# Side-chain changes in an antibody Fv against acetolactate synthase

The antibody covers a helix and the neighbouring strand of acetolactate synthase from Bacillota, a surface where positively charged side chains flank a hydrophobic patch. All structures and shifts in binding described here are computed predictions rather than measurements.

Target sequence: MNRTISFKMNKGIDSALRVLTTLRRKQFDVQGFSMIRTEGKDSEFKITLVDKKQESFERAMLQMRKLVDVYDVSEAAE

Starting design: VH: EVQLVESGGGLVQPGRSLRLSCTASGFTLSEYLMDWVRQAPGKGLEWVAEINLLVGEIHTEYAESVKGRFTISRDDSKSIVYLQMNSLRTEDTALYYCTRIGQVAIGSSFFPFMGVWGKGTTVTVSS VL: DIQMTQSPSSVSASVGDRVTITCRASQSVRSFLNWYQQKPGKAPKLLIYKADTLQSGVPSRFSGSGSGTDFTLTISSLQPEDFASYFCQQDLTGPLTFGGGTKVEME

Folding the sequences together gives this model.
Amino acid sequence: MNRTISFKMNKGIDSALRVLTTLRRKQFDVQGFSMIRTEGKDSEFKITLVDKKQESFERAMLQMRKLVDVYDVSEAAE
Amino acid sequence: EVQLVESGGGLVQPGRSLRLSCTASGFTLSEYLMDWVRQAPGKGLEWVAEINLLVGEIHTEYAESVKGRFTISRDDSKSIVYLQMNSLRTEDTALYYCTRIGQVAIGSSFFPFMGVWGKGTTVTVSS
Amino acid sequence: DIQMTQSPSSVSASVGDRVTITCRASQSVRSFLNWYQQKPGKAPKLLIYKADTLQSGVPSRFSGSGSGTDFTLTISSLQPEDFASYFCQQDLTGPLTFGGGTKVEME
């Protein structure tokens, strides 16, 4: 089952890719991502995770909220 | 020119410590994930550790075989990545490589790889 | 952990031969599979990422294919500089893992 996290960064795609790679290192199953808009310096991203267990998605949300450059972390509808 | 140069290897007895250094040049260290990979004599490659800096927050990962004994760290002002190796064992004997992780976005996916390698530094743990 | 199994462990070949190396993952790594070349006494060098995409500067005689669990590296016409060891590596999830390597040596 795939679930989607929406978040924003005031950094470009290269920084977001480092975040996503870090999630994979922590064994989150990151399927893919999209950058859905850019407003000034801010970008909004959506990432899709495979959630075999509901609590693993919740742990991914918690990890994202701890990151300094990442804000507006929420679950997005597909 | 992008380069990675490892140093600090040597011959040590089991139970002792060593600190390896990886001096980076030609790029801004803080913009990349950096890894250590080792290769025992006549053997294949084994991933050891990774460090990433996400705007003032350090993220590290370790192979289970070294967790609790090895510590990866960095000094961005000097462009150096370190591997502190404590409680060394004979099975830690290897050529240790520093690597820089590259990545590319293709479509909706991203693909990391070990794009830059140093020449390695040899660690021999022998009683 | 995802185990990577390479075969063969070694191959003897002549210049001009087609060489095929396989890599099998213990579970699907999708397309998150990289290939590295290591010449004797040298550091590894990236050849292919994303299973099938050549790194800049890599000769077109090298090709990669596969997805999921089964992957292939092919050298279409072996050159003298291709005698080396080759390693696959998965980058789907940590810990990162390598195949055991394949040594391509002169017959």
């Amino acid at each position: 089952m795939n679930r989607t996290i929406s978040f924003k960064m005031n950094k470009g795609i290269d920084s977001a890719l480092r975040v996503l790679t870090t999630l994979r290192r922590k064994q989150f199953d990151v399927q893919g991502f999209s950058m859905i808009r850019t407003e000034g310096k801010d970008s909004e991203f959506k990432i899709t995770l495979v959630d075999k267990k509901q609590e693993s998605f919740e742990r991914a949300m918690l990890q994202m909220r701890k990151l300094v450059d990442v804000y507006d972390v929420s679950e997005a509808a597909e | 020119e992008v380069q990675l140069v490892e140093s600090g290897g040597g011959l040590v007895q089991p139970g002792r410590s060593l600190r390896l250094s990886c001096t980076a040049s030609g790029f801004t260290l803080s913009e990349y994930l950096m890894d250590w990979v080792r290769q025992a004599p006549g053997k294949g490659l084994e991933w050891v550790a990774e460090i990433n800096l996400l705007v003032g927050e350090i993220h590290t990962e370790y192979a289970e075989s070294v967790k609790g004994r090895f510590t990866i760290s960095r000094d961005d002002s000097k462009s150096i990545v370190y591997l502190q190796m404590n409680s060394l064992r004979t099975e830690d004997t290897a050529l240790y490589y520093c690597t820089r992780i590259g990545q590319v976005a293709i479509g909706s996916s991203f693909f990391p790889f070990m794009g830059v390698w140093g020449k390695g530094t040899t660690v021999t743990v022998s009683s | 952990d995802i185990q990577m199994t390479q075969s063969p462990s070694s191959v003897s070949a002549s210049v001009g031969d087609r060489v095929t190396i396989t890599c099998r993952a213990s579970q699907s790594v999708r397309s998150f599979l990289n290939w590295y070349q290591q010449k004797p006494g040298k550091a590894p060098k990236l050849l292919i990422y994303k299973a099938d995409t050549l790194q800049s500067g890599v000769p077109s005689r090298f090709s990669g294919s596969g997805s999921g669990t089964d992957f292939t590296l092919t050298i279409s016409s072996l050159q003298p500089e291709d005698f080396a060891s080759y390693f696959c590596q998965q980058d789907l999830t940590g810990p990162l893992t390598f195949g055991g390597g394949t040594k391509v040596e002169m017959e």

Numbering runs sequentially along each chain. Binder residues are marked heavy or light; all others belong to the target. Each variant is compared with the working design, the best one so far.

## Heavy Leu33Ser

Q: Is heavy Leu33Ser beneficial, detrimental or neutral?

A: Detrimental, by prediction, so the starting design stays. In CDR-H1, the leucine rests against target Arg18 and Thr21. Serine cannot be placed reliably, but it is plausibly too small and polar to replace that packing.

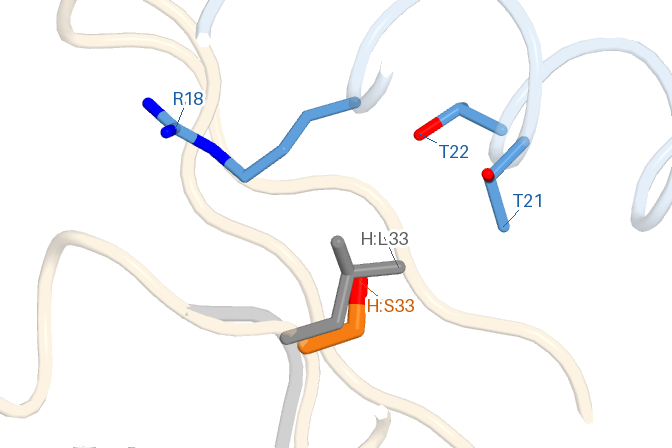
Heavy Leu33Ser is shown with the old side chain in gray, the new in orange, and target Arg18, Thr21 and Thr22 in blue. In every panel, a dashed line is a polar contact in that particular model; the text counts only contacts that most of the models share.

## Light Phe32Leu and Gly94Leu

Q: Does the variant with light Phe32Leu and Gly94Leu bind worse than the working design?

A: No, it is predicted to bind better, and both changes carry forward. Light position 32, in CDR-L1, still contacts target Arg24. Light position 94, in CDR-L3, trades backbone hydrogen bonds to Arg24 and Gln27 for packing against Arg25. Elsewhere, heavy His59 reaches target Lys26, while light Thr93 loses its hydrogen bond to Arg24. Added nonpolar contact may outweigh the lost bonds, though neither change can be credited alone.

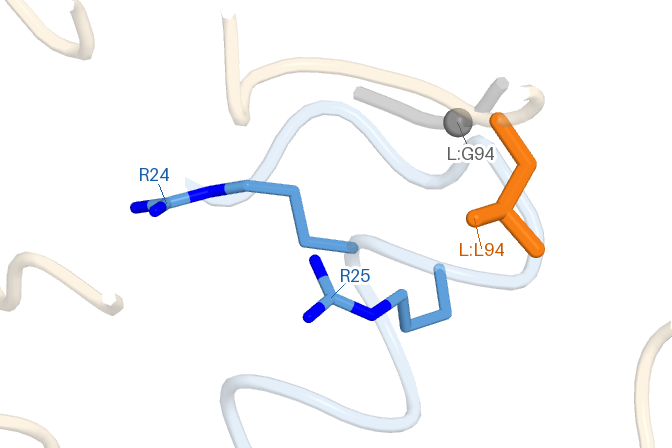
Light Gly94Leu is shown beside target Arg24 and Arg25.

## Heavy Ala105Met and light Asp91Trp

Q: How do heavy Ala105Met and light Asp91Trp affect the bound state?

A: The modelled complex is greatly destabilised, and both are dropped. The CDR-H3 alanine fits against target Leu17 and Phe33, and the CDR-L3 aspartate forms a salt bridge with Arg25. Neither replacement has a dependable position, so crowding and lost charge are only possible causes.

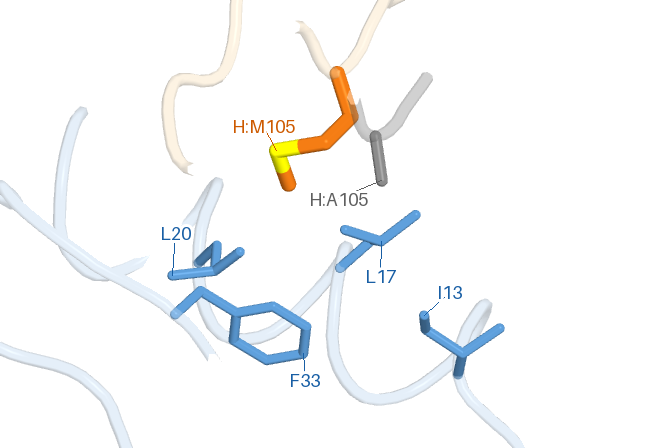
Heavy Ala105Met appears with target Ile13, Leu17, Leu20 and Phe33.

## Heavy Ser109Asn

Q: Could heavy Ser109Asn weaken the interaction?

A: Unlikely; predicted binding stays similar, and serine remains. This CDR-H3 residue only grazes target Gln31 and Phe33, and asparagine merely extends that faint contact to Gly32.

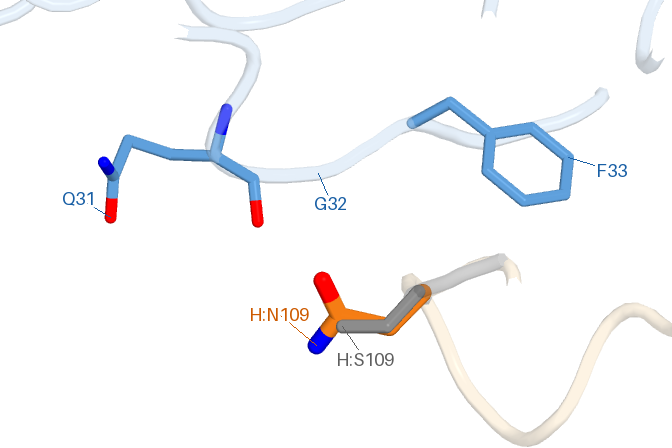
Heavy Ser109Asn is drawn near target Gln31, Gly32 and Phe33.

## Heavy Gln103Ile

Q: Should heavy Gln103Ile go into affinity maturation?

A: Yes; it is expected to boost binding and joins the working design. This CDR-H3 position gives up a hydrogen bond to target Thr21 but still lies against Leu17 and Arg18. Isoleucine probably better suits the leucine and the arginine's hydrocarbon stem. New contacts elsewhere may also help, including a salt bridge from heavy Asp35 to target Arg25 and a hydrogen bond from heavy Asn52 to target Arg18.

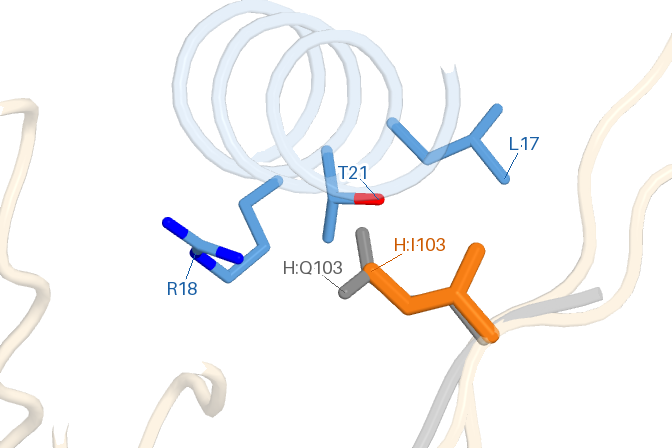
Heavy Gln103Ile is shown with target Leu17, Arg18 and Thr21.

## Heavy Ile103Phe and light Thr93Ser

Q: A quick check on heavy Ile103Phe with light Thr93Ser: gain, loss or wash?

A: A large predicted loss, so neither is kept. The isoleucine contacts target Leu17 and Arg18, and the CDR-L3 threonine meets Gln27. Phenylalanine may be too bulky, but both new side chains are too uncertainly placed to establish a cause.

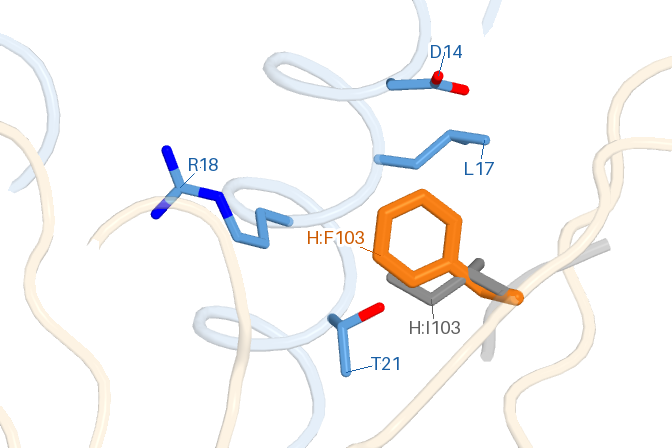
Heavy Ile103Phe appears beside target Asp14, Leu17, Arg18 and Thr21.

## Heavy Val55Gly

Q: Which label fits heavy Val55Gly: beneficial, detrimental or neutral?

A: Beneficial, as computed, and glycine enters the working design. The CDR-H2 valine leans on target Lys11 and Asp69, whereas glycine hardly reaches Val68 and Asp69. Removing a hydrophobic group from charged neighbours, or freeing the loop, may help. Heavy Leu33 and Glu50 regain packing, although heavy Asp35 and Glu61 lose salt bridges, so the contacts give no simple explanation.

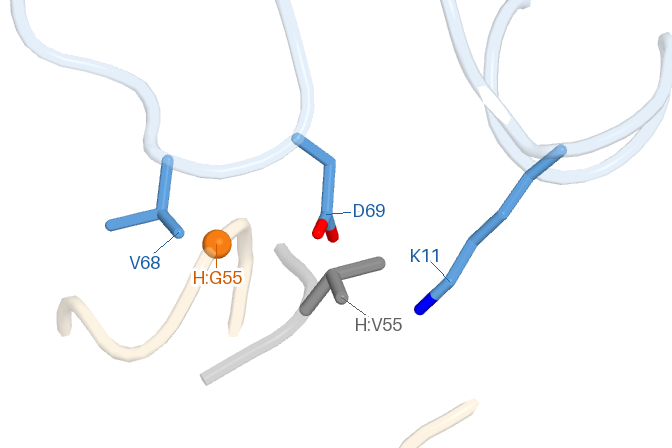
Heavy Val55Gly is drawn with target Lys11, Val68 and Asp69.

## Heavy Ser109Asn with heavy Ile103 and Gly55

Q: Does heavy Ser109Asn make the updated working design worse at binding?

A: No, the predictions are comparable, and serine again stays. Asparagine now hydrogen-bonds to the backbone of target Gln31, which serine only brushes. That bond may simply replace one made to water.

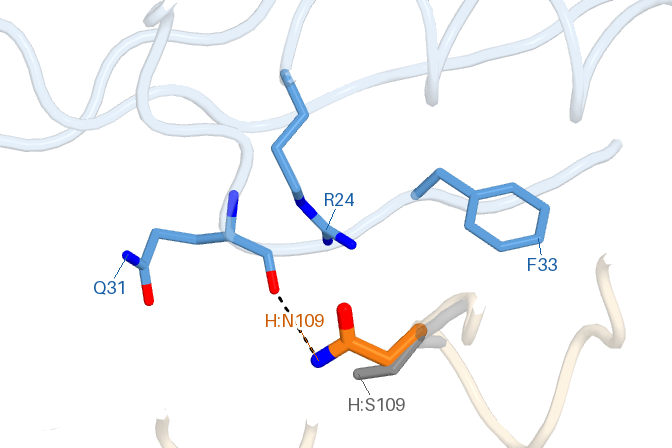
Heavy Ser109Asn is shown near target Arg24, Gln31 and Phe33.

## Heavy Ser108Arg and Ser109Pro

Q: What do heavy Ser108Arg and Ser109Pro do to the bound state?

A: They are predicted to destabilise it and are left out. Arginine preserves the backbone hydrogen bond between CDR-H3 and target Phe33 and adds a bond to Thr48, while proline skims Gln31 and Gly32. These contacts do not explain the loss; proline might strain the loop.

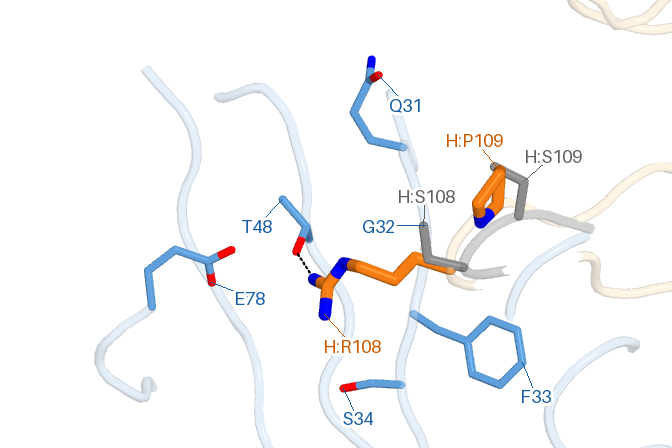
Heavy Ser108Arg and Ser109Pro appear with target Gln31, Gly32, Phe33, Ser34, Thr48 and Glu78.

## Heavy Leu33Ile and light Asp91Asn

Q: Might heavy Leu33Ile with light Asp91Asn weaken the interaction?

A: Yes, weaker binding is expected, and the pair is set aside. Isoleucine keeps contact with target Arg18 and adds Thr21. Asparagine reduces the salt bridge with Arg25 to a hydrogen bond. Lost charge is the likelier cause, though this variant does not isolate it.

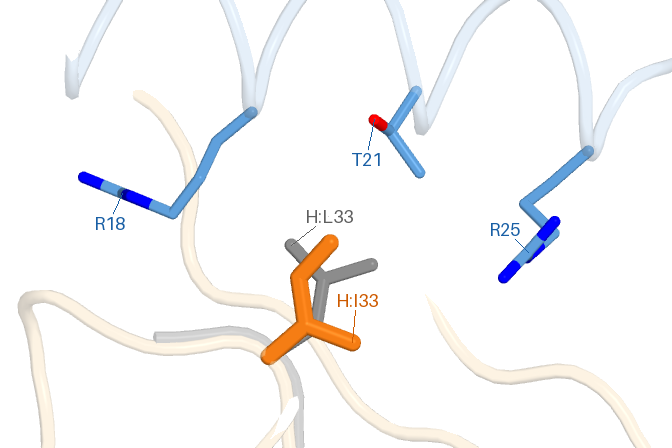
Heavy Leu33Ile is shown beside target Arg18, Thr21 and Arg25.

## Heavy Leu53Val

Q: Does heavy Leu53Val belong in affinity maturation?

A: It is optional; computed binding seems unaffected, and leucine stays. Either residue at this CDR-H2 position hydrogen-bonds to target Arg18 through its backbone, which probably explains the tolerance.

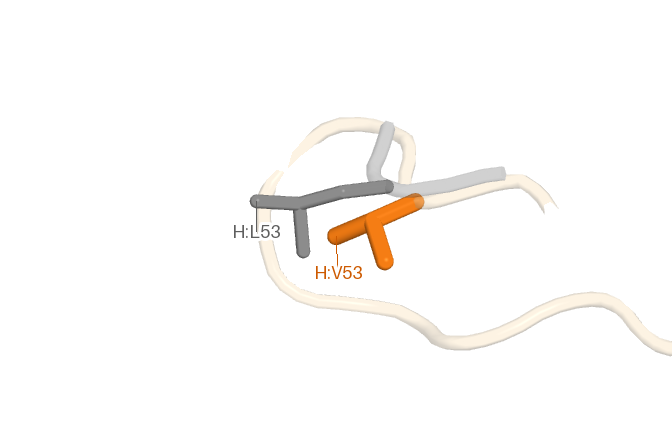
Heavy Leu53Val is shown with no target residue close enough to draw.

## Heavy Ser30Thr and Phe110Tyr

Q: Are heavy Ser30Thr and Phe110Tyr together a gain, a loss or a wash?

A: A large loss in the model, so both are discarded. Heavy position 30, in CDR-H1, scarcely meets target Arg18 either way. The CDR-H3 phenylalanine nestles among target Leu17, Leu20, Thr21, Arg24, Val30 and Phe33. Tyrosine keeps these neighbours and adds a hydrogen bond to the Leu20 backbone, but burying its hydroxyl may cost more than bonding repays.

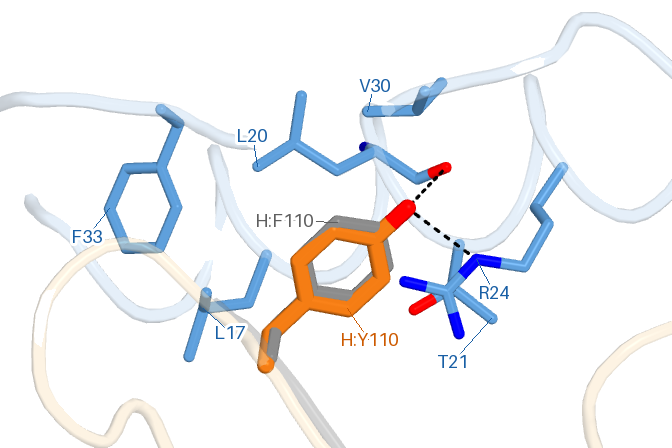
Heavy Phe110Tyr is drawn among target Leu17, Leu20, Thr21, Arg24, Val30 and Phe33.

## Heavy Ile103Glu and Ser108Asn

Q: Is pairing heavy Ile103Glu and Ser108Asn beneficial, detrimental or neutral?

A: The prediction is detrimental, and the working design stands. Asparagine retains the backbone bond to target Phe33. Glutamate still contacts Leu17 and Arg18 but replaces packing against Thr21 with a hydrogen bond. Partly burying a charge may be the penalty, although the two changes are not separated.

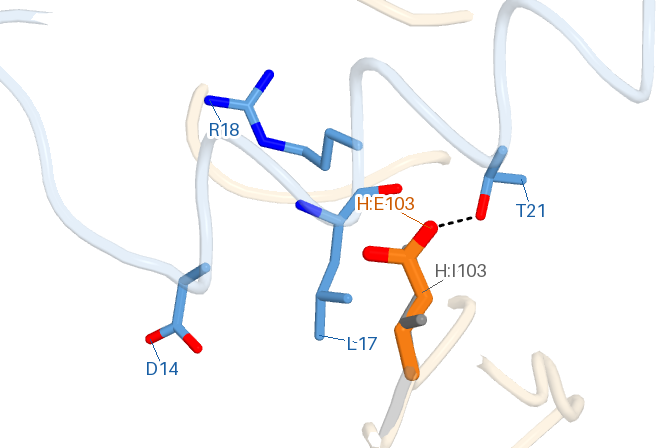
Heavy Ile103Glu appears with target Asp14, Leu17, Arg18 and Thr21.

## Heavy Glu31Leu

Q: Is the heavy Glu31Leu variant worse at binding than the working design?

A: Yes, it is predicted to be worse, so glutamate stays. The backbone hydrogen bond from this CDR-H1 position to target Arg18 survives, but leucine removes a negative charge that may attract the arginine. Heavy Leu33, Glu50 and His59 also lose packing, which restored salt bridges from heavy Asp35 and Glu61 apparently do not offset.

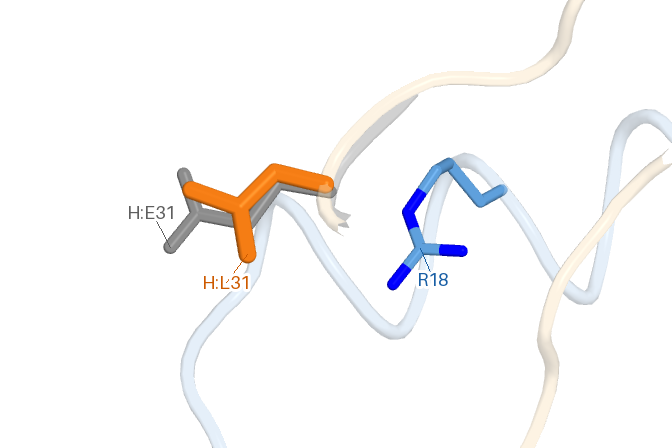
Heavy Glu31Leu is shown next to target Arg18.

## Heavy Tyr32Phe

Q: How would you characterise the effect of heavy Tyr32Phe on the bound state?

A: The modelled complex is about as stable, and tyrosine is retained. Either ring at this CDR-H1 position makes only glancing contact with target Arg18, suggesting that the hydroxyl contributes little.

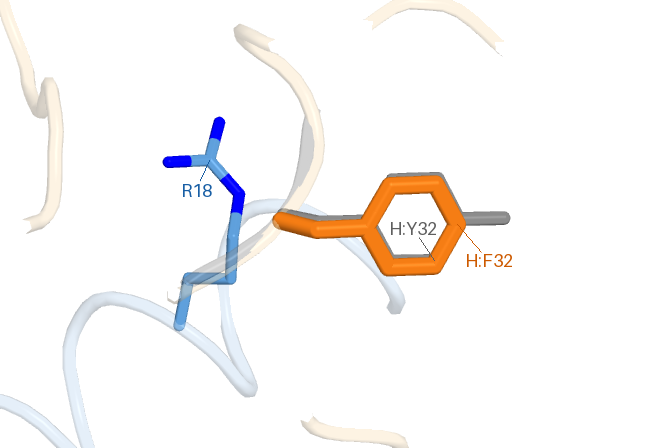
Heavy Tyr32Phe is drawn near target Arg18.

## Heavy Phe110Tyr and light Leu32Ile

Q: Could heavy Phe110Tyr with light Leu32Ile weaken the interaction?

A: Yes, predicted binding falls sharply, and neither is adopted. Tyrosine again fills the phenylalanine's pocket and hydrogen-bonds to target Leu20 and Arg24, while isoleucine loses most of the leucine's contact with Arg24. Two large losses sharing the tyrosine point to it, though it is never tested alone.

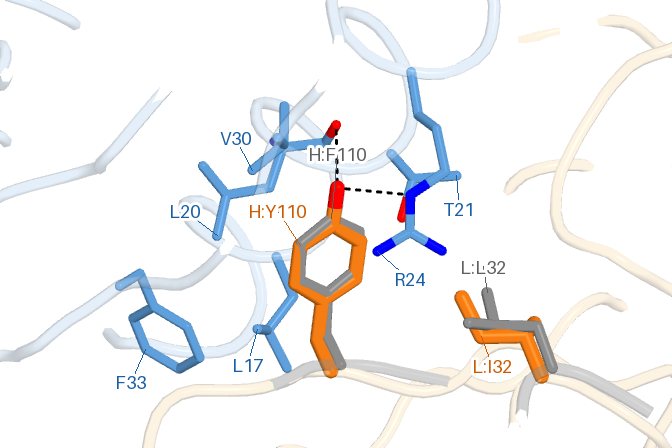
Heavy Phe110Tyr and light Leu32Ile appear with target Leu17, Leu20, Thr21, Arg24, Val30 and Phe33.

## The final design and what this target favors

The best design carries light Phe32Leu and Gly94Leu with heavy Gln103Ile and Val55Gly. It is predicted to bind far better than the start, with moderate confidence in its modelled interface.

Final design: VH: EVQLVESGGGLVQPGRSLRLSCTASGFTLSEYLMDWVRQAPGKGLEWVAEINLLGGEIHTEYAESVKGRFTISRDDSKSIVYLQMNSLRTEDTALYYCTRIGIVAIGSSFFPFMGVWGKGTTVTVSS VL: DIQMTQSPSSVSASVGDRVTITCRASQSVRSLLNWYQQKPGKAPKLLIYKADTLQSGVPSRFSGSGSGTDFTLTISSLQPEDFASYFCQQDLTLPLTFGGGTKVEME

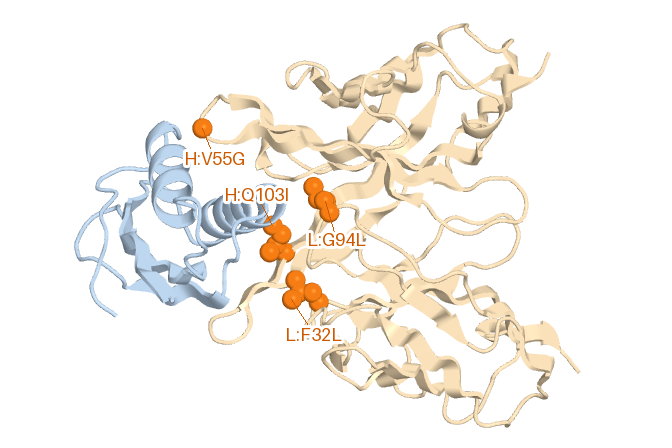
The final complex shows the target in pale blue, the binder in pale orange, and side chains that differ from the start as orange spheres.

The predictions favor nonpolar CDR-H3 side chains over the patch around target Leu17 and Phe33: heavy Phe110, a small heavy Ala105 and an aliphatic heavy Ile103. Around target Arg25, they favor negative charge from heavy Glu50 and light Asp91 alongside packing from light Leu94 and Leu96, with light Leu32 against target Arg24. Near target Arg18, they prefer leucine at heavy 33 and glutamate at heavy 31. Heavy 53 and 108 bond through their backbones, and heavy 55 does better as glycine than valine.

Conservative changes at heavy 32, 53 and 109 make little predicted difference. On the evidence of paired changes, avoid a hydroxyl on heavy Phe110, extra bulk at heavy 103 or 105, negative charge at heavy 103, and loss of the light Asp91 charge. An extra hydrogen bond is not by itself a reason to expect tighter binding here.